# Editing a minibinder against ClpS

The target is the bacterial ATP-dependent Clp protease adapter protein ClpS.

Target sequence: MAKEQSATKERQHTNLREPRRYKVTIYNDDFTTMEFVVKILTQVFFKSETEAEALMLQVHHSDKAVVGIYSYDVATSKVRKATNMAREEGFPLRLTVEPEE

Starting binder, our first reference: MSIAERVAERLLRVARKLRKLGKLKKEQLYMVVFKIADKYEGKYDPEELLKVVEERAKKEPIARDVLEAARFAIRLMKEEGAYRAFLRELREQ

Computed backbone of the complex, before any changes:
């Protein structure tokens, strides 16, 4: 641990075969209701009701929150499902998938 | 422009857009008004916000709906656990 993690970080960075971890971020907007955000967090991201409310309040106060870290395939699948659910309700809810680093 | 005036304008812009999209329903309006009013809690004087929206309601009918939603939101923002109190009260109407 005292090692700056530079060697581990460089190996992960230069080793293209290792699966990259991806963070999913959910963003605030003026139209998507707070209740709907909780619904997405519980139904798509499997947060407990308590965790979902806390994340929703973080999005509300800080304009965005990291929902979770997943493999690329899982992250993109969850974002697609959440986005489809939002559009069905007419909400412009935005989520992104970005490398953890 | 005061923070209260900026918040009032934001409420009105959102309400007008909901109407344009055919989505100006009481529950939807109350939810987004609460969300915006709560987001800026502590940054504006609630009495000033309501006064600004009330003046706009004299010229713009949608501002009357916004005023009612804002009064509801501000009352419930005073409660501990305001979000849950808001949902409970909205659903009991």
């Amino acid at each position: 641990m005292a090692k700056e993690q530079s060697a581990t970080k460089e190996r992960q960075h230069t080793n293209l075969r290792e699966p990259r971890r991806y963070k999913v971020t959910i963003y605030n907007d003026d139209f998507t209701t707070m209740e709907f955000v909780v619904k997405i967090l519980t139904q798509v991201f499997f947060k407990s009701e308590t965790e979902a409310e806390a994340l929703m309040l973080q999005v509300h106060h800080s304009d965005k929150a990291v929902v979770g870290i997943y493999s690329y395939d899982v992250a993109t699948s969850k974002v697609r499902k959440a986005t489809n659910m939002a559009r069905e309700e007419g909400f412009p809810l935005r989520l992104t998938v970005e490398p953890e680093e | 422009m005061s923070i209260a005036e900026r918040v009032a304008e934001r409420l009105l812009r959102v309400a007008r857009k909901l109407r344009k999209l055919g989505k100006l329903k009481k529950e939807q309006l109350y939810m987004v008004v609460f969300k915006i009013a709560d987001k800026y809690e502590g940054k504006y004087d609630p009495e000033e916000l309501l006064k600004v929206v009330e003046e706009r309601a004299k010229k713009e009918p949608i501002a009357r709906d916004v005023l009612e939603a804002a009064r509801f939101a501000i009352r419930l923002m005073k409660e501990e656990g305001a979000y849950r109190a808001f949902l409970r009260e909205l659903r009991e109407q």

All structures and outcomes here are computed predictions, untested by experiment.

## 1. K17R and K35E

The binder's Lys17 rests against ClpS Phe31, while its Lys35 hydrogen-bonds to the target's Asn28 and the backbone of Asp29 and Thr32. Do K17R and K35E undermine the reference's predicted binding?

Yes, severely. The complex cannot be modelled reliably. Glutamate cannot donate lysine's hydrogen bonds and may repel this acidic target loop, though K17R could contribute too.

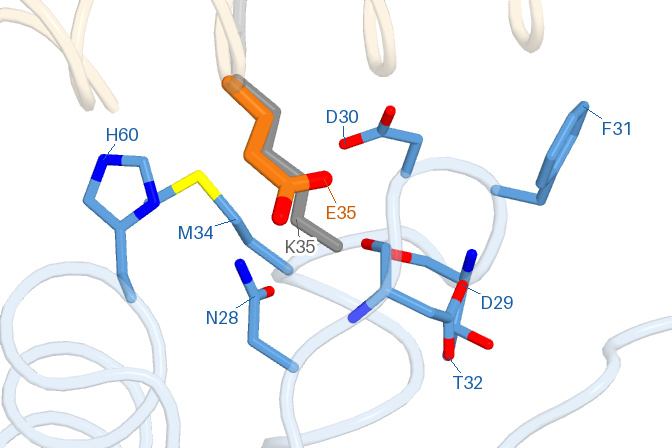
K35E overlaid on the earlier pose near ClpS Asn28, Asp29 and Thr32, with the old side chain gray, the new orange and target residues blue. In every panel, a dashed line is a polar contact in that particular model; the text counts only contacts that most of the models share.

## 2. K17I and K23Y

The binder's Lys17 meets ClpS Phe31, and its loop residue Lys23 grazes the target's Glu89 and Gly90. With K17I and K23Y, does predicted binding rise, fall or hold?

It falls sharply. Ile17 still meets ClpS Phe31 and Tyr23 lies against ClpS Gly90, so the contacts leave the drop unexplained.

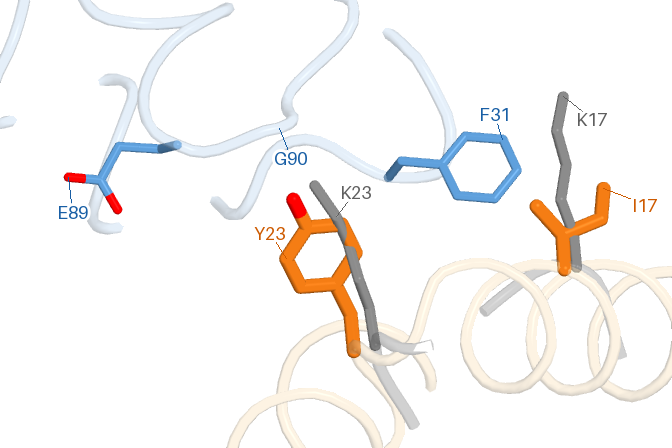
K23Y and K17I beside ClpS Phe31, Glu89 and Gly90.

## 3. K23R and M31Q

Lys23 only brushes the target, while Met31, in binder helix 2, leans on ClpS Thr33 and Glu35. Do K23R and M31Q bring stronger predicted binding?

Yes, and this becomes the reference. Arg23 hydrogen-bonds to the target backbone at Glu89 and Gly90. Gln31 keeps the ClpS Thr33 contact and hydrogen-bonds to ClpS Glu35. Both offer hydrogen-bond donors to target oxygens, so either may help.

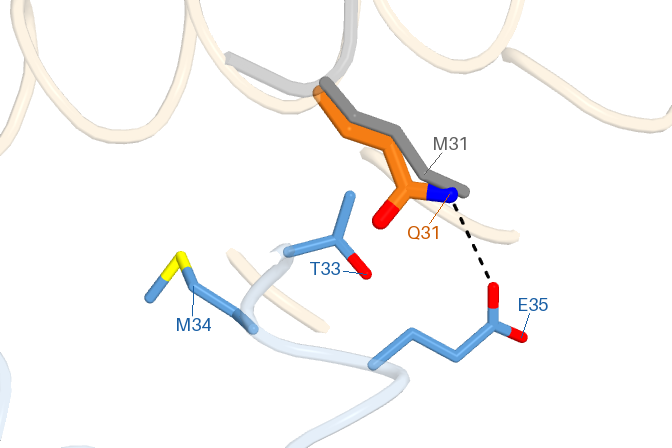
M31Q beside ClpS Thr33, Met34 and Glu35.

## 4. K17F, R23I and V32Y

The binder's Lys17 and Val32 both touch ClpS Phe31, and Arg23 holds the target backbone. Do K17F, R23I and V32Y undercut the modelled interaction?

Yes, badly, leaving no dependable placement. Isoleucine cannot make arginine's side-chain hydrogen bonds, and the added rings may crowd ClpS Phe31.

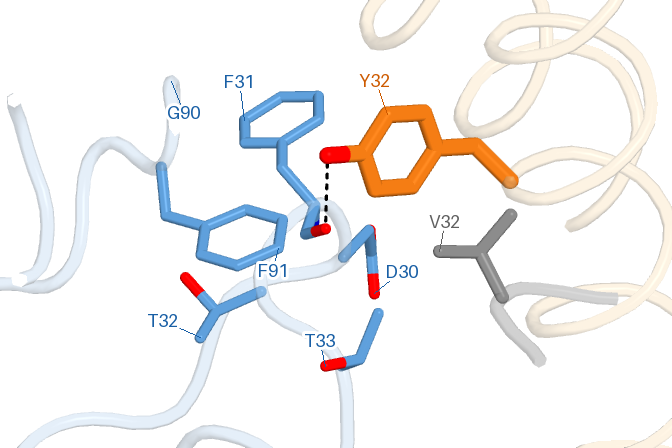
V32Y near ClpS Asp30, Phe31 and Phe91.

## 5. E27I, I36Y and R91S

The binder's Glu27 sits near the like-charged ClpS Glu35, with which its Arg91 forms a salt bridge. Its Ile36 touches ClpS Asp30. Is predicted binding increased, decreased or unchanged by E27I, I36Y and R91S?

Greatly decreased, with the binder's position uncertain. Any relief from removing Glu27's charge may be outweighed by tyrosine's bulk or serine's short reach.

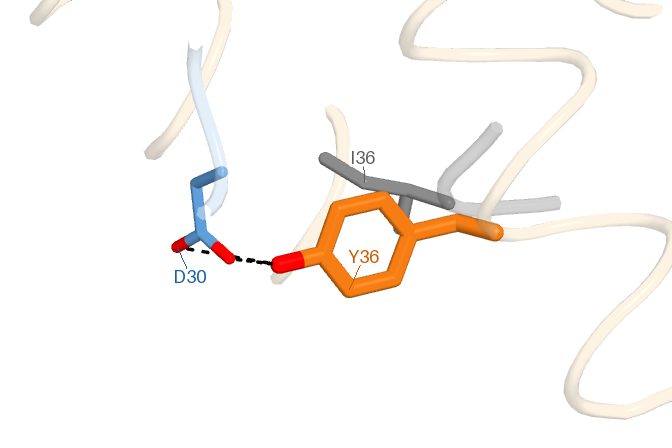
I36Y beside ClpS Asp30.

## 6. L21E, Q28L and E41K

The binder's Leu21 and Glu41 make no lasting target contact, and Gln28, in helix 2, now only skims ClpS Phe31 and Phe91. Do L21E, Q28L and E41K strengthen predicted binding?

Yes, and all three carry forward in the new reference. Leu28 settles against ClpS Phe91, while Glu21 and Lys41 stay off the interface. Leucine against an aromatic ring is a plausible source of the gain, though it is not tested alone.

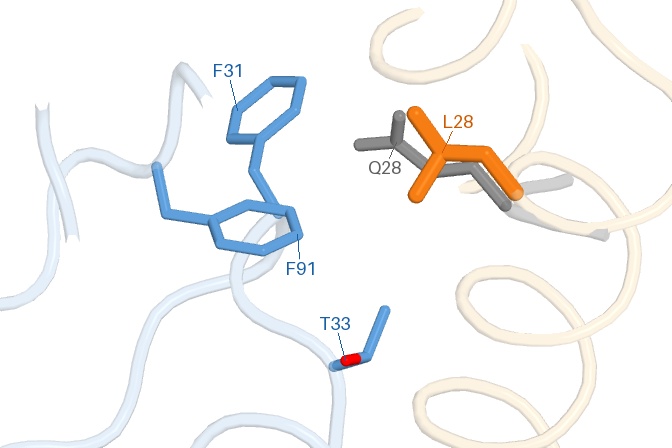
Q28L near ClpS Phe31, Thr33 and Phe91.

## 7. R10Y, K35T and Y83R

The binder's Arg10 pairs with ClpS Asp30, Lys35 bonds to the neighboring target backbone, and Tyr83 lies across ClpS Met34, Glu53 and Met56. Do R10Y, K35T and Y83R erode the predicted binding?

Yes, heavily, and no trustworthy arrangement emerges. Together they remove positive charge beside the target's acidic loop and put a charge by its methionines, either of which could hurt.

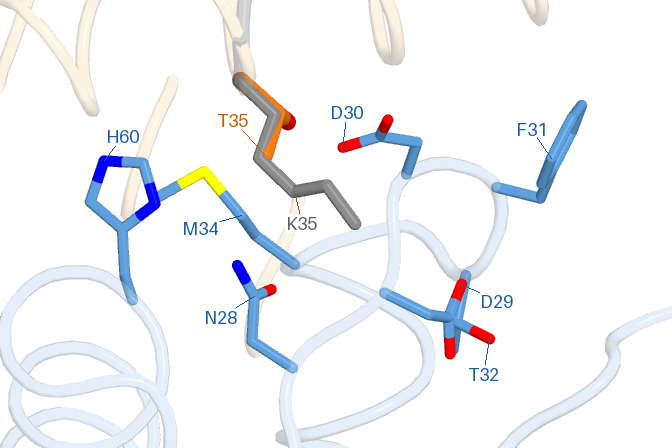
K35T overlaid on the earlier pose near ClpS Asp29, Asp30 and Thr32.

## 8. R84K and R91Y

In binder helix 5, Arg84 and Arg91 form salt bridges with ClpS Glu53 and Glu35, respectively. Do R84K and R91Y raise, lower or preserve predicted binding?

They roughly preserve it, and the reference stays. Lys84 keeps its salt bridge, while Tyr91 rests against ClpS Glu35 and hydrogen-bonds to it, apparently making up for the lost charge.

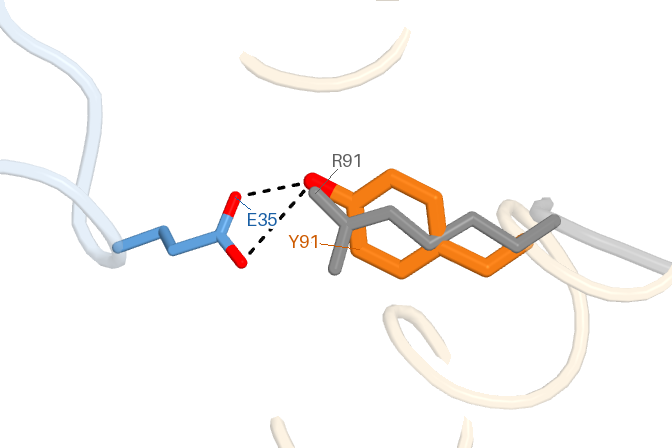
R91Y beside ClpS Glu35.

## 9. R23Q and F34E

The binder's Arg23 bonds to the backbone of ClpS Glu89 and Gly90, and its Phe34 covers the target's Met34. Do R23Q and F34E tighten predicted binding?

No, it weakens greatly. Gln23 keeps only the bond to ClpS Glu89, Glu34 loses touch with the target, and binder Tyr83 leaves ClpS Met34 and Glu53. Stripping hydrophobic cover from that methionine is probably costly.

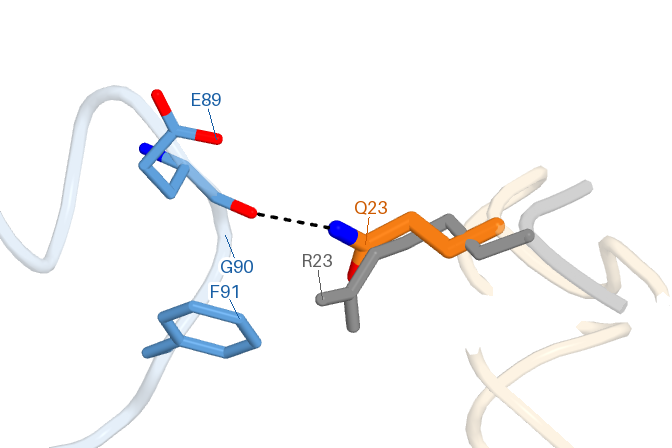
R23Q beside ClpS Glu89, Gly90 and Phe91.

## 10. R23A and L87F

The binder's Arg23 grips the target backbone, while Leu87, in helix 5, scarcely reaches ClpS Glu35. Do R23A and L87F undermine the predicted binding?

Yes, it declines. Phe87 gains contact with ClpS Glu35, but Ala23 holds nothing. The ring seemingly cannot compensate for arginine's lost hydrogen bonds.

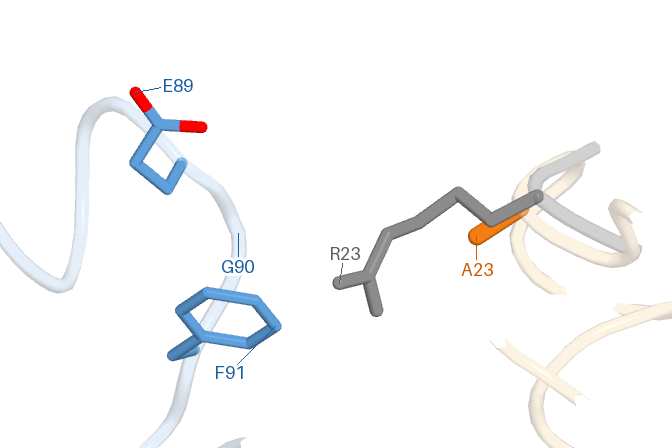
R23A near ClpS Glu89, Gly90 and Phe91.

## 11. K35Q, R84I and R91Q

The binder's Lys35 bonds to the backbone of ClpS Asp29 and Thr32, while Arg84 and Arg91 pair with target glutamates. With K35Q, R84I and R91Q, does predicted binding go up, go down or stay level?

It goes far down. Gln35 shifts its backbone bonds to ClpS Thr32 and Met34, both salt bridges vanish, and binder Leu28 and Phe34 lose their hydrophobic partners. Removing so much positive charge probably suits this acidic surface poorly.

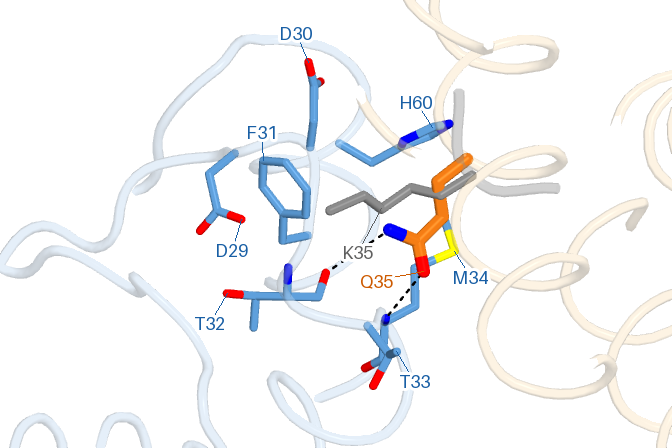
K35Q among ClpS Asp29, Thr32, Thr33 and Met34.

## 12. K39R and Y83F

The binder's Lys39 bonds to the backbone of ClpS His60 and pairs with ClpS Asp63. Its Tyr83 touches the target's Met34, Glu53 and Met56. Do K39R and Y83F yield stronger predicted binding?

No, it about matches the reference, which stays. Arg39 retains lysine's partners and Phe83 still covers both methionines, suggesting that the charge and the ring are what count.

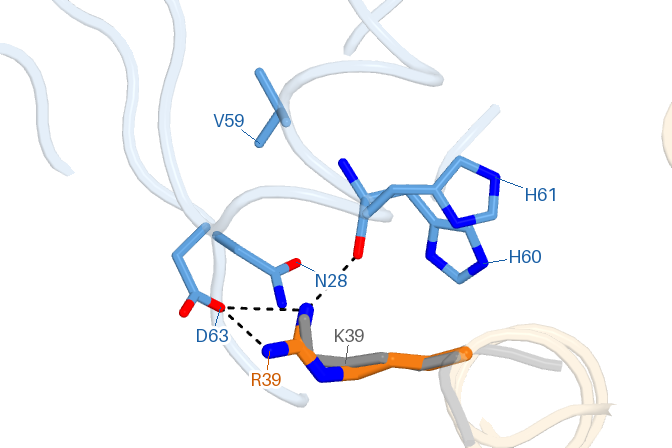
K39R beside ClpS His60 and Asp63.

## 13. K39M and R84V

The binder's Lys39 and Arg84 form salt bridges with ClpS Asp63 and Glu53, respectively. Do K39M and R84V compromise the modelled binding?

Yes, it weakens. Met39 still touches ClpS His60 but loses the hydrogen bond and salt bridge, and Val84 makes no stable contact. Nonpolar side chains apparently cannot replace these charge pairs.

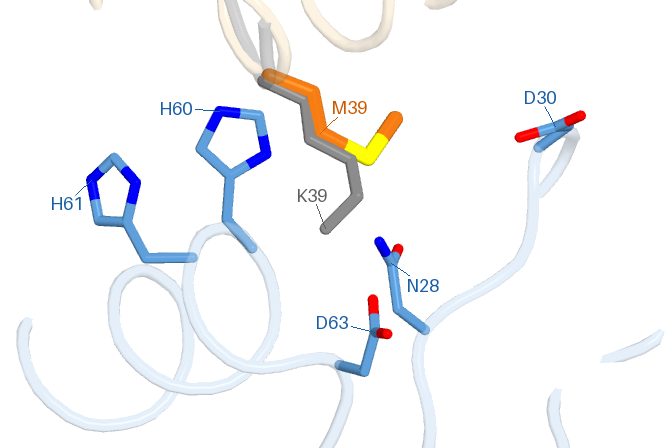
K39M near ClpS His60 and Asp63.

## 14. L28Q, K35H and K39L

Along binder helix 2, Leu28 meets ClpS Phe91, Lys35 bonds to the target's acidic loop, and Lys39 engages ClpS His60 and Asp63. Is predicted binding higher, lower or the same with L28Q, K35H and K39L?

Much lower, with no credible docked structure. The starting design also had Gln28, so suspicion falls more on losing the lysines.

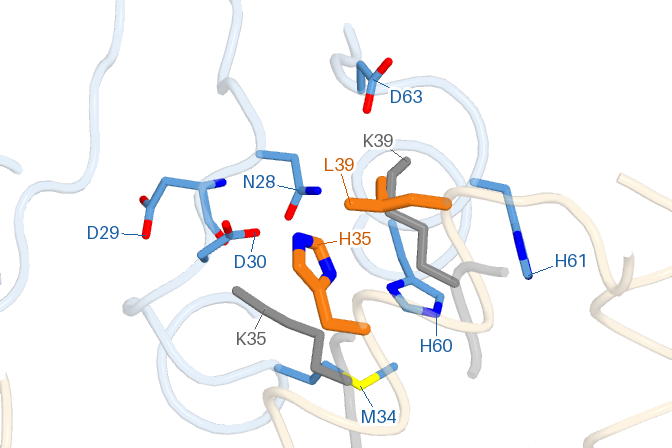
K35H and K39L overlaid on the earlier pose near ClpS Asp29, His60 and Asp63.

## 15. V14S, L28S and Y83F

The binder's Val14 touches ClpS Asp30 and Phe31, Leu28 meets ClpS Phe91, and Tyr83 covers ClpS Met34 and Met56. Do V14S, L28S and Y83F improve predicted binding?

No, it drops steeply. Ser14 keeps only ClpS Phe31, and Ser28 loses contact. Phe83 retains tyrosine's partners and was tolerated in trial 12, so the small, polar serines are the likelier cause.

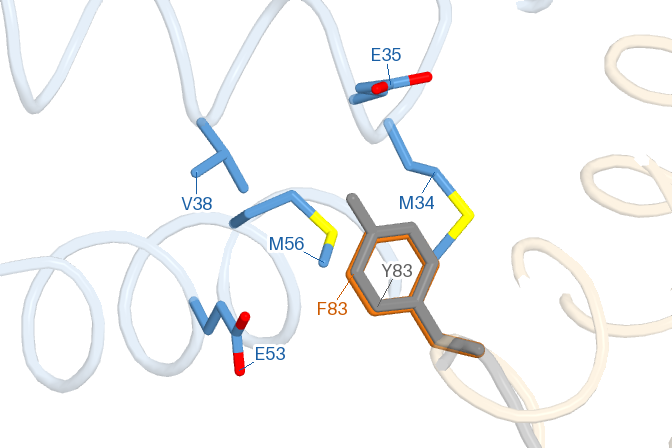
Y83F near ClpS Met34, Glu53 and Met56.

## 16. V14I and K39R

Val14, in binder helix 1, rests against ClpS Asp30 and Phe31, while Lys39 engages ClpS His60 and Asp63. Do V14I and K39R undermine the predicted binding?

No, it keeps pace, and the reference stays. Both replacements keep the same partners, probably because their chemistry changes little.

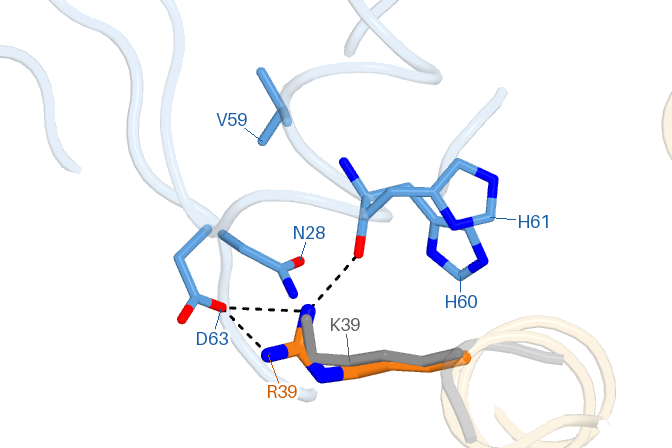
K39R beside ClpS His60 and Asp63.

## What ClpS wants from a binder

The best design comes from trial 6 and carries L21E, K23R, Q28L, M31Q and E41K. Its interface is confidently modelled, and its predicted binding is far better than the starting design's.

Final sequence: MSIAERVAERLLRVARKLRKEGRLKKELLYQVVFKIADKYKGKYDPEELLKVVEERAKKEPIARDVLEAARFAIRLMKEEGAYRAFLRELREQ

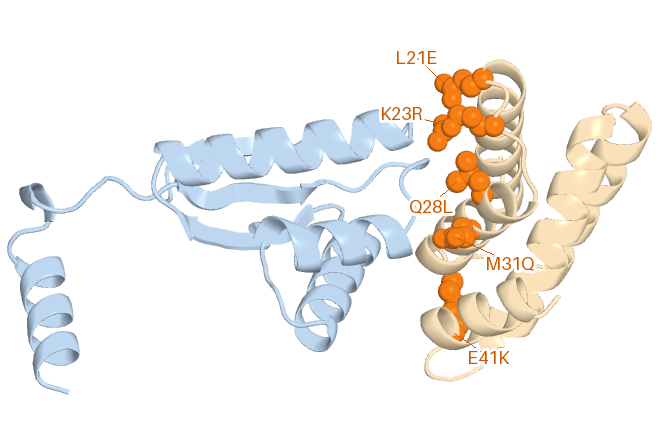
The final complex, with ClpS pale blue, the binder pale orange and side chains changed from the start as orange spheres.

Edits always came in groups, so preferences at single positions are inferences. The predictions favor positive, hydrogen-bonding side chains facing the target's acids and exposed backbone. On the binder, that means Arg10 and Lys35 at the loop around ClpS Asp30, Arg23 at ClpS Glu89 and Gly90, and lysine or arginine at positions 39 and 84 for ClpS Asp63 and Glu53. Binder position 91 can meet ClpS Glu35 with arginine or tyrosine.

They also favor hydrophobic cover: valine or isoleucine at binder position 14 and valine at 32 for ClpS Phe31, Leu28 for ClpS Phe91, and aromatic rings at binder positions 34 and 83 for the target's methionines.

The predictions argue against replacing the binder's Lys35, Arg23 or Lys17, since every variant that does so fares worse. They likewise discourage trading salt bridges for aliphatic side chains, or swapping hydrophobic contacts for serine or charged residues.